Substitutions in a helical minibinder against a chagasin domain protein

The starting design is a 90-residue minibinder with three helices, which lays its second helix across the strands and neighbouring loops of the target. That target is a proteinase inhibitor I42 chagasin domain-containing protein from Dehalococcoidia, and the sequence used may be just one domain of it. Every structure and binding effect described here is a computed prediction, not a measurement.

Target sequence: MYQVSVNNPEKKVKKGEYLKFTIANFPPNTALDYNIVQHNEYKSLGLGSVTSDANGGGTFATQLNNNPGKYSITVRNYTYGSAKDDFVIVEE

Starting binder: MEKLAENVLALMKAAYDDMKKKKGEIEKGKYTEEEKDDIVYDFASDFYMFENFIKRIEKSGKVSKKTIKKMKKQLKKFEKLLKEFIKAAQ

In silico complex, binder last:
Amino acid sequence: MYQVSVNNPEKKVKKGEYLKFTIANFPPNTALDYNIVQHNEYKSLGLGSVTSDANGGGTFATQLNNNPGKYSITVRNYTYGSAKDDFVIVEE
Amino acid sequence: MEKLAENVLALMKAAYDDMKKKKGEIEKGKYTEEEKDDIVYDFASDFYMFENFIKRIEKSGKVSKKTIKKMKKQLKKFEKLLKEFIKAAQ
């Protein structure tokens, strides 16, 4: 089962800081898409890409300068499957 | 690449039909607020994945313009229903 986990303590990210996330159980050496969507209006922050390592995992970071609120990150292997985790952006 | 695009088109149509079903269930009061939020999030996430896929294959030049047009038409239908879905879930 594909897995993504937000690593920031308490799954909280301060505005302007990096969201850190770990993936697991993906196919190895595979380009994956990630998408971060806020739960207020369900709008995407834009898409990114990460590549799984030889073990089907990896740890990545992306800087977020978005308004406080509830968000989720979804990491997707094309049409074959995805995983998601929730986090919050906080002011300071 | 053409066969993959046709498979994704079929997935978009299936997701569209599922969204219609879920919208009816929401209107009947089936779900909690938290469940509705998760359902809306999943459909919104699907929309952005489909949108990105179409952009990528269009830039690749490996899929016919006819197939791209069918996918864009289906994506517009999906987006319209998603907006109605979000409103119904509020």
């Amino acid at each position: 089962m594909y897995q993504v986990s937000v690593n920031n303590p308490e799954k909280k990210v301060k505005k302007g800081e990096y969201l850190k996330f770990t993936i697991a159980n993906f196919p190895p050496n595979t380009a994956l898409d990630y998408n971060i969507v806020q739960h207020n209006e369900y709008k995407s922050l834009g898409l990114g890409s990460v590549t799984s390592d030889a073990n089907g995992g990896g740890t990545f970071a992306t800087q977020l300068n978005n308004n406080p609120g509830k968000y989720s990150i979804t990491v997707r292997n094309y049409t074959y499957g995805s995983a998601k985790d929730d986090f919050v952006i906080v002011e300071e | 690449m053409e066969k993959l695009a046709e498979n994704v088109l079929a997935l978009m149509k299936a997701a569209y039909d599922d969204m219609k079903k879920k919208k009816g269930e929401i209107e009947k009061g089936k779900y909690t607020e938290e469940e509705k939020d998760d359902i809306v999030y999943d459909f919104a996430s699907d929309f952005y994945m489909f949108e990105n896929f179409i952009k990528r294959i269009e830039k690749s030049g490996k899929v016919s313009k006819k197939t791209i047009k069918k996918m864009k038409k289906q994506l517009k239908k999906f987006e319209k229903l998603l907006k109605e879905f979000i409103k119904a879930a509020q």

At one end of helix 2, binder residues Asp37, Val40 and Tyr41 gather around the target loop holding His39 and Tyr42. Further along, binder Tyr48 lies against target Lys43 and Ser44, while binder Asp42, Asp46 and Arg56 form salt bridges with target Lys84, Arg76 and Asp33, respectively. Helices 1 and 3 touch the edges of the site. Each trial changes the binder and is compared with the best design so far.

Trial 1 makes I86S in helix 3, and the design ranks worse. Isoleucine and serine both touch target Tyr42, but the small, polar serine offers the ring less nonpolar surface, which may explain the drop. Binder Leu11 also loses touch with target Thr79. Ile86 stays.

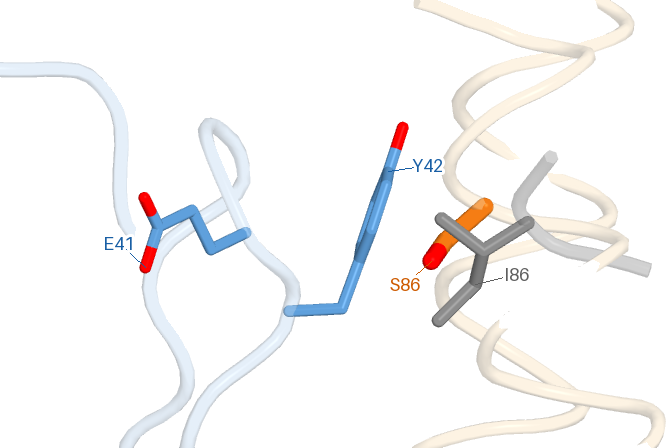
I86S near target Glu41 and Tyr42, with the old side chain in gray, the new one in orange and target residues in blue. Throughout, dashed lines are the polar contacts of just the one model drawn; the text goes by what most predictions agree on, which may be fewer bonds.

Trial 2 combines V40A and S45N in helix 2, and the pair is predicted to boost binding. Ala40 keeps valine's contact with target Tyr42 using less bulk. Ser45 only grazed target Thr74 and Arg76, whereas the longer Asn45 rests against Thr74 and hydrogen bonds to target Asn35. Binder Tyr48 loses its contact with target Val37. The new hydrogen bond is a plausible source of the gain, but neither substitution is tested alone. Both are carried forward.

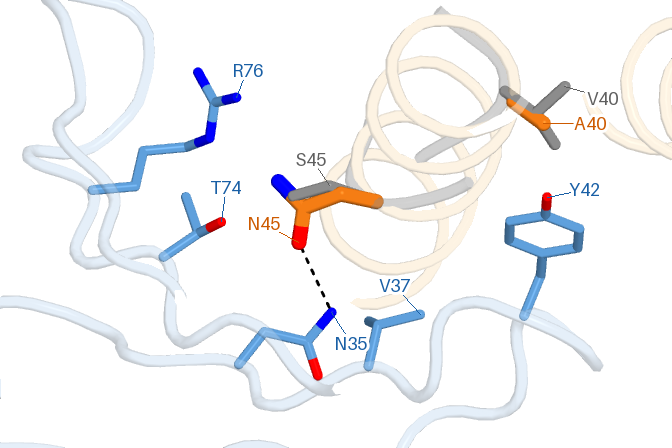
V40A and S45N with target Asn35, Val37, Tyr42, Thr74 and Arg76.

Trial 3 tries Y48Q in helix 2, which ranks far lower. The tyrosine lay against target Lys43 and Ser44 and hydrogen bonded to the backbone of Tyr42 and Ser44. Glutamine keeps only a contact with Ser44, probably because a flexible amide cannot cover the loop as a broad ring does. Binder Asp37 gains a hydrogen bond to the backbone of target Asn40, but Tyr48 is retained.

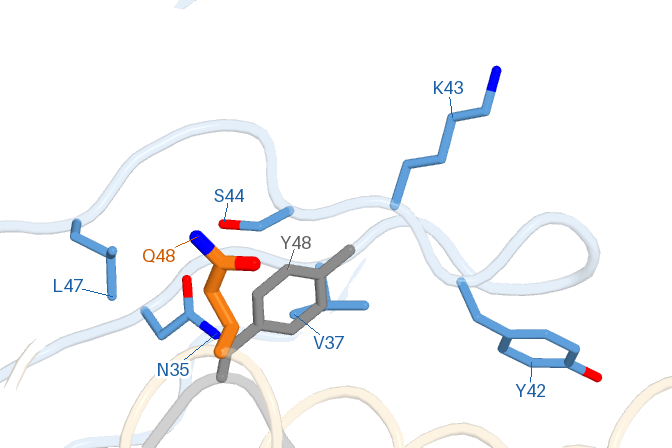
Y48Q beside target Tyr42, Lys43 and Ser44.

In trial 4, L11M in helix 1 leaves the ranking essentially unchanged. Methionine meets target Thr79 just as leucine did, so either nonpolar side chain seems adequate at this edge. Leu11 stays.

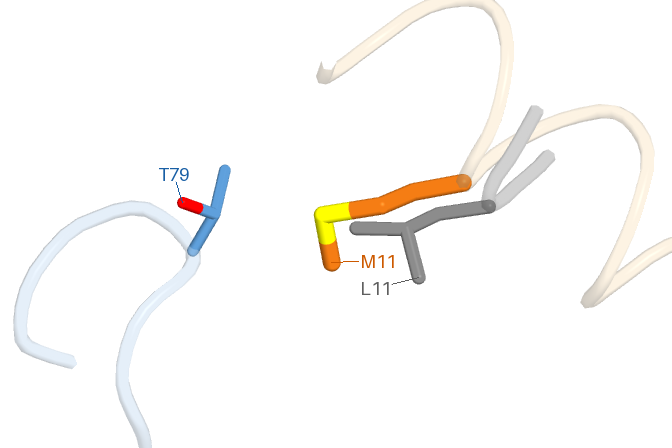
L11M next to target Thr79.

Trial 5, Y48F in helix 2, is predicted to weaken binding. Phenylalanine still covers target Lys43 and Ser44 and also reaches Val37, but the backbone hydrogen bonds are gone, as is the salt bridge from binder Asp37 to target Lys70. The penalty is smaller than with glutamine, suggesting that the ring does much of the work and the hydroxyl adds to it. The substitution is dropped.

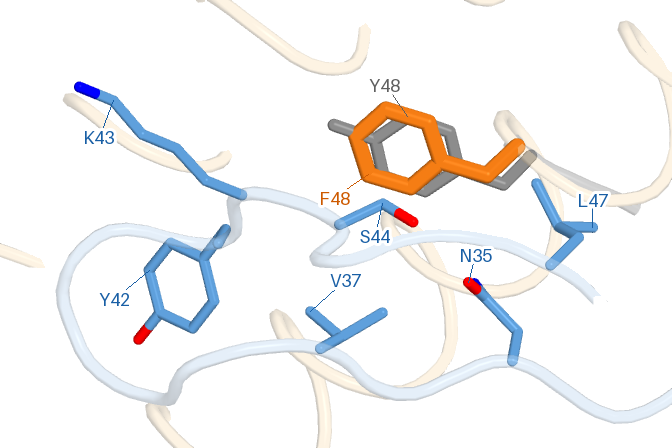
Y48F with target Val37, Tyr42, Lys43 and Ser44.

Trial 6 places K30M in a binder loop and ranks about level. Neither side chain has a lasting contact with the target. Binder Tyr48 loses its hydrogen bond to the backbone of target Tyr42, without evident cost. Lys30 remains.

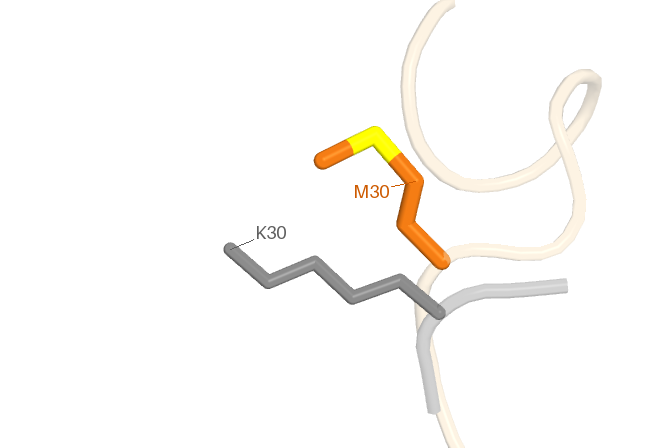
K30M, with no target residue close enough to draw.

With N52D in helix 2, trial 7 is predicted to leave binding much as it was. Aspartate keeps asparagine's contact with target Leu47 but brings a negative charge near target Asp33. Any repulsion seems too mild to register, and the substitution is not adopted.

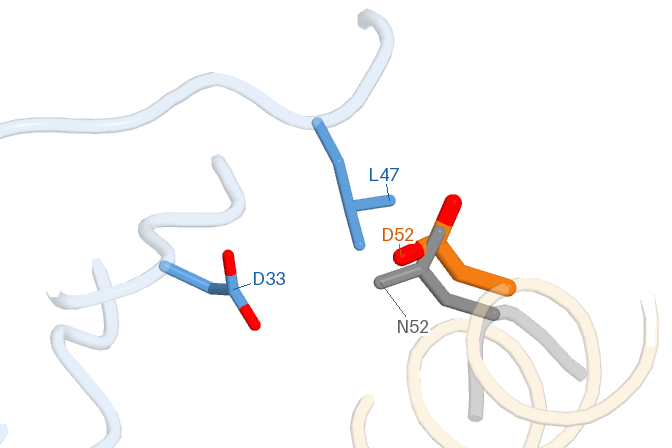
N52D near target Asp33 and Leu47.

Trial 8 introduces Y41Q in helix 2, and the ranking hardly moves. The tyrosine spanned target Val37, His39, Tyr42, Ser72 and Lys84, hydrogen bonding to Thr74 and the Ser72 backbone. Glutamine still touches Val37, His39 and Tyr42, and hydrogen bonds to Ser72 and the Val37 backbone. Nearby, binder Asp37 trades target Lys70 for the Asn40 backbone. Despite its wide reach, the ring appears replaceable, though Tyr41 stays in the best design so far.

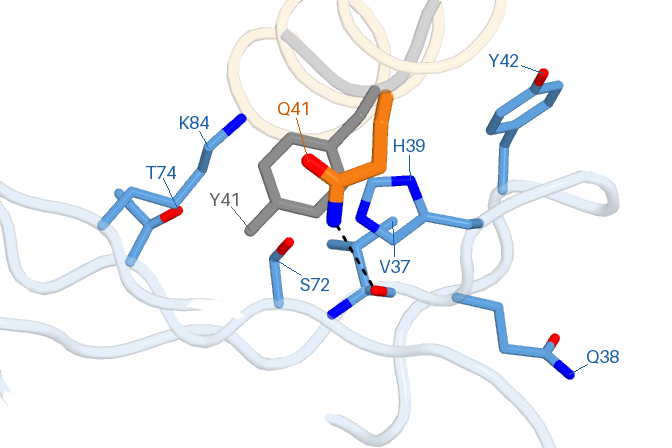
Y41Q among target Val37, His39, Tyr42, Ser72, Thr74 and Lys84.

Trial 9 tests Y41V at the same position, and it ranks higher. Valine keeps only the contacts with target Val37, His39 and Tyr42. Binder Asp37 again swaps Lys70 for the Asn40 backbone, binder Met49 reaches target Asn35, and binder Tyr48 loses its backbone hydrogen bonds. The contacts alone do not explain the gain. Perhaps a compact nonpolar group fills this spot without the cost of burying the polar groups of tyrosine or glutamine. Val41 is carried forward.

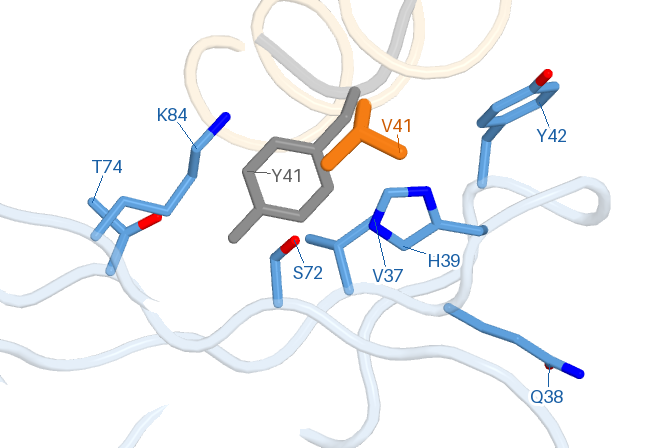
Y41V among target Val37, His39, Tyr42, Ser72, Thr74 and Lys84.

Trial 10 makes D18E in helix 1, with no real change in rank. The charge is the same and neither residue engages the target, so Asp18 is left in place.

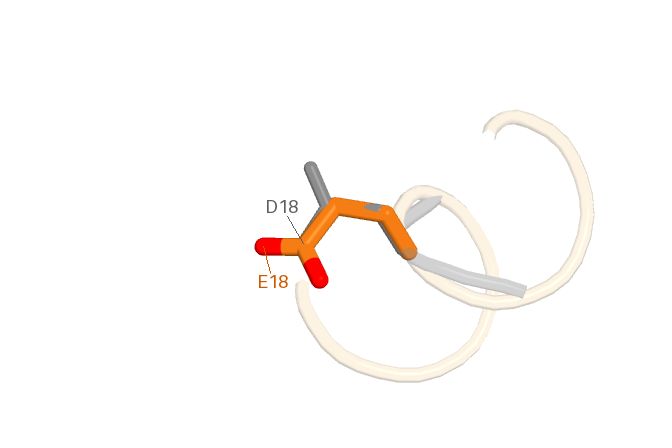
D18E, with no target residue within drawing range.

Trial 11 pairs D37A with D38N in helix 2, and together they are predicted to diminish binding. Asp37 nestled against target His39 and Tyr42, hydrogen bonding to both and to the Asn40 backbone. Alanine cannot make those bonds and only brushes the loop. Position 38 stays marginal, shifting from target His39 and Lys70 toward Lys84 and Asp86. Losing the Asp37 network is the likelier cause, though the pair cannot be separated. Neither is kept.

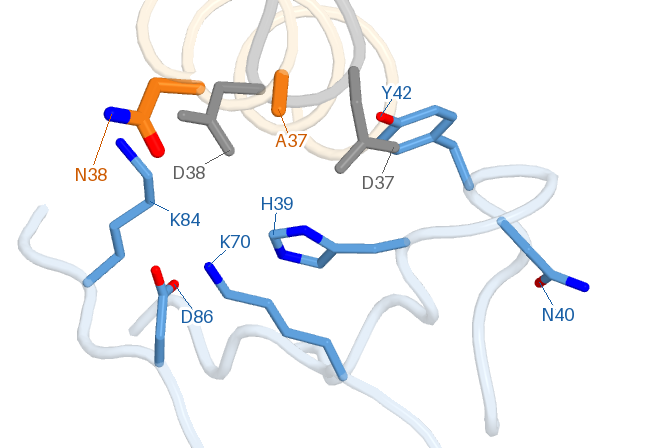
D37A and D38N with target His39, Asn40, Tyr42, Lys70, Lys84 and Asp86.

Trial 12 brings A44Q and M49R into helix 2, and the result ranks far worse. Ala44 sat against target Tyr42, while the larger glutamine instead touches Glu41 and hydrogen bonds to the backbone of Gln38 and Glu41. Met49 lay across target Asp33, Asn35 and Arg76, while arginine keeps only Arg76, putting positive charge beside positive charge. The binder shifts, and its Asp37 loses hold of target Asn40 and Tyr42. Crowding, repulsion or both could be responsible, and both substitutions are discarded.

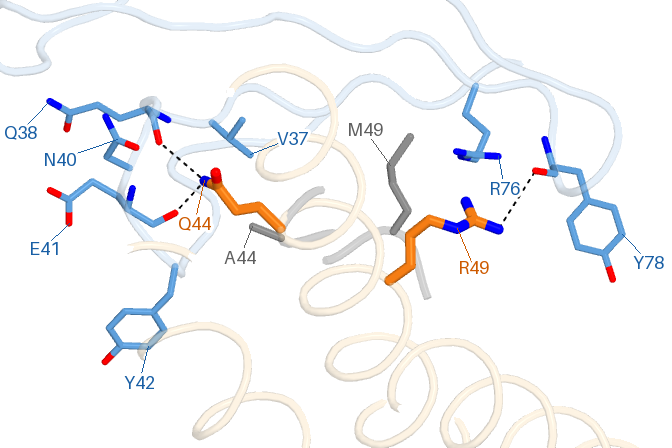
A44Q and M49R near target Gln38, Glu41, Tyr42 and Arg76.

In trial 13, L4I in helix 1 ranks about the same. Leucine touched target Tyr78 and isoleucine does not, which suggests that this outlying contact contributes little. Leu4 stays.

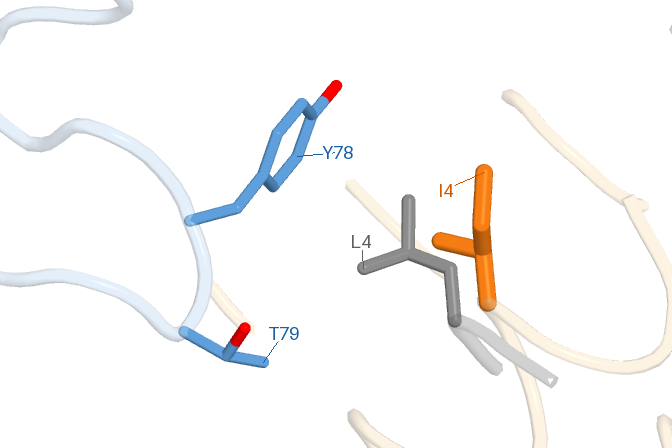
L4I near target Tyr78 and Thr79.

Trial 14 tries Y48L in helix 2, and predicted binding weakens sharply. Leucine keeps target Ser44 and picks up Asn35 but gives up Lys43, and binder Ala44 parts from target Tyr42. Tyr48 had no backbone hydrogen bonds to lose in this design, so its flat ring seems to matter in itself, consistent with phenylalanine being the mildest replacement. Tyr48 is kept.

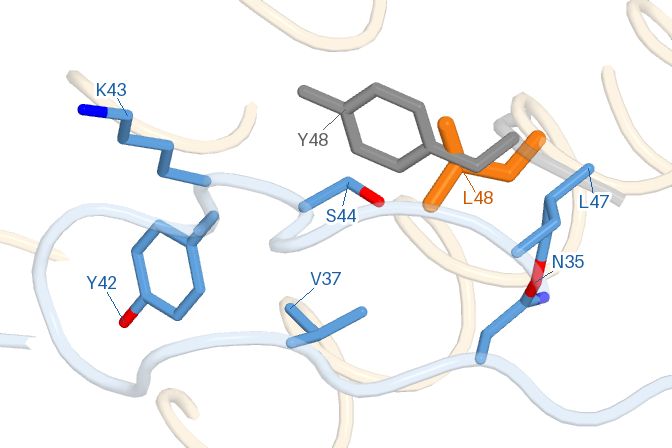
Y48L with target Asn35, Tyr42, Lys43 and Ser44.

Trial 15, N52A in helix 2, is predicted to strengthen binding. Alanine touches target Leu47 as asparagine did. Around it, binder Tyr48 regains its hydrogen bond to the backbone of target Tyr42, and binder Met49 now meets target Tyr78 and hydrogen bonds to it through its own backbone, while binder Leu11 leaves target Thr79. A small, helix-favoring methyl group may suit Leu47 better than the polar asparagine or aspartate and let the helix settle. Ala52 is carried forward.

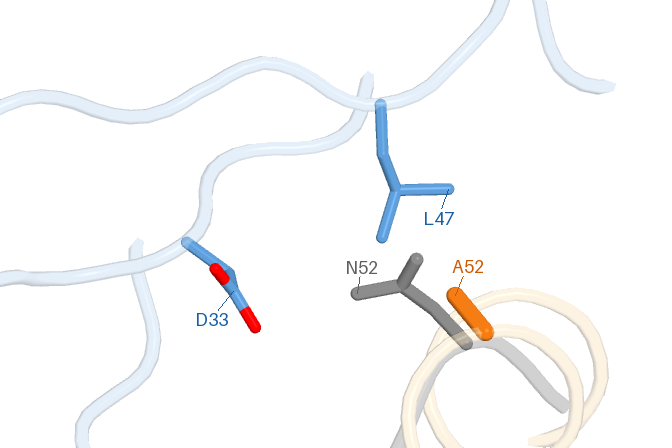
N52A near target Asp33 and Leu47.

Trial 16 makes R56F in helix 2 and ranks lower. The salt bridge to target Asp33 disappears, and phenylalanine only skims target Tyr78. Binder Val8 loses its contact with Tyr78, and the hydrogen bonds of binder Tyr48 and Met49 also go. The ring apparently offers nothing to replace the charge pair, so Arg56 stays.

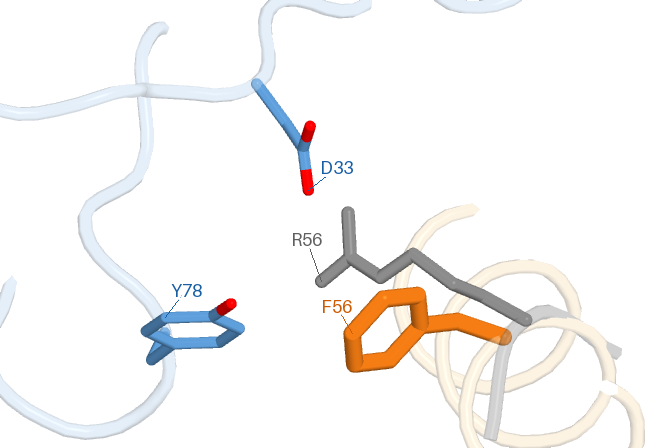
R56F with target Asp33 and Tyr78.

Trial 17 combines E34D and A40G in helix 2, and the design ranks worse. Glu34 only just reached target Lys70, and the shorter aspartate makes no lasting contact. Glycine gives up most of alanine's contact with target Tyr42 and generally destabilizes helices. Binder Val8 also leaves target Tyr78. Glycine is the likelier cause, but it is not tested alone. Neither change is adopted.

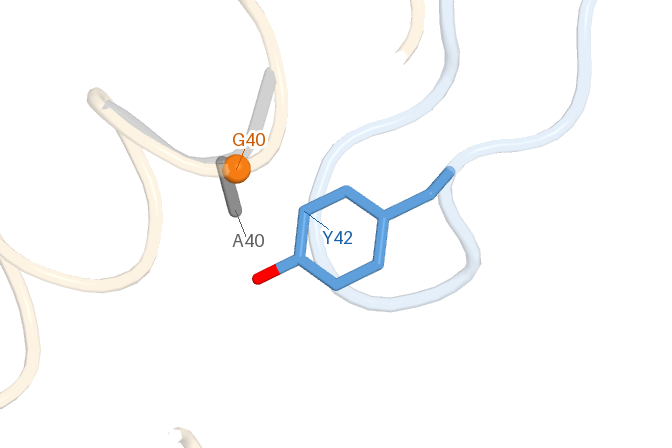
A40G beside target Tyr42.

In trial 18, R56H in helix 2 is predicted to diminish binding. Histidine, shorter and mostly uncharged, loses the salt bridge to target Asp33 and finds no other partner. Binder Val8 moves from target Tyr78 to Thr79, and binder Tyr48 loses its hydrogen bond. As with phenylalanine, the result suggests a need for a long, positive side chain, and Arg56 is retained.

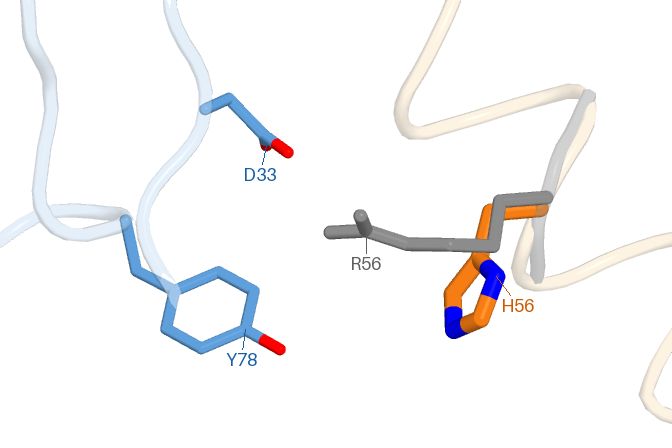
R56H with target Asp33 and Tyr78.

Trial 19 tests M49A in helix 2, which ranks lower. Methionine spread over target Asp33, Tyr34, Asn35, Arg76 and Tyr78, while alanine reaches only Arg76. The backbone hydrogen bond to Tyr78 goes, and binder Ala52 loses target Leu47. A long, flexible, uncharged side chain seems to fill this stretch best. Met49 stays.

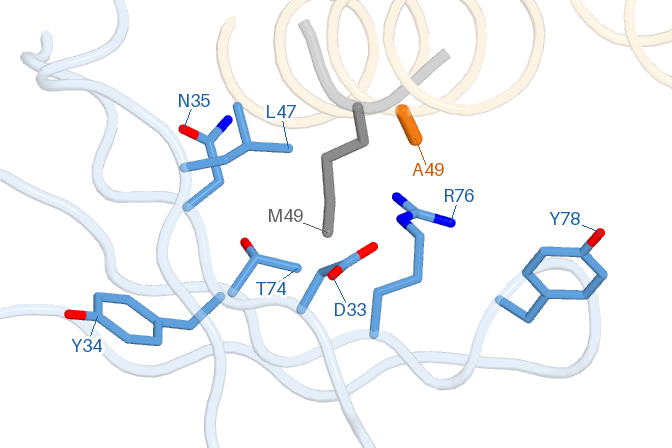
M49A with target Asp33, Tyr34, Asn35, Leu47, Arg76 and Tyr78.

The best design overall comes from trial 15 and carries V40A, Y41V, S45N and N52A. It ranks far better than the start, and its interface is predicted with confidence.

Final binder: MEKLAENVLALMKAAYDDMKKKKGEIEKGKYTEEEKDDIAVDFANDFYMFEAFIKRIEKSGKVSKKTIKKMKKQLKKFEKLLKEFIKAAQ

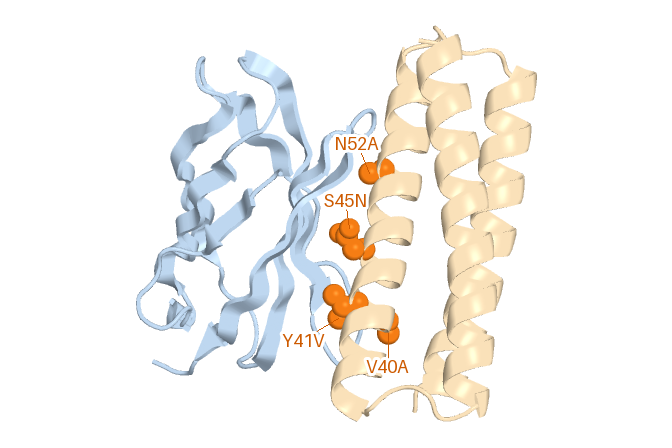
The final complex, with the target in pale blue, the binder in pale orange and the side chains that differ from the start as orange spheres.

The predictions favor a binder whose second helix carries the interface. Around target Val37, His39 and Tyr42, they favor compact nonpolar side chains, namely binder Ala40, Val41 and Ala44, supported by Ile86 from helix 3 and the hydrogen bonds of Asp37. The evidence for positions 37, 40 and 44 comes from paired changes, as does that for Asn45, which bonds to target Asn35. The clearest preference is for tyrosine at binder position 48, against target Lys43 and Ser44. Further along, the predictions favor methionine at 49, alanine at 52 beside target Leu47, and arginine at 56 opposite target Asp33. Binder Asp42 and Asp46 complement target Lys84 and Arg76, though neither is varied.

The changes to avoid, by these predictions, are removing the ring at binder position 48, shortening Met49, putting serine at 86 and giving up the charge at 56. With less certainty, the same goes for alanine at 37, glycine at 40, bulk at 44 and a positive charge beside target Arg76. The substitutions tried at binder positions 4, 11, 18 and 30 make little predicted difference.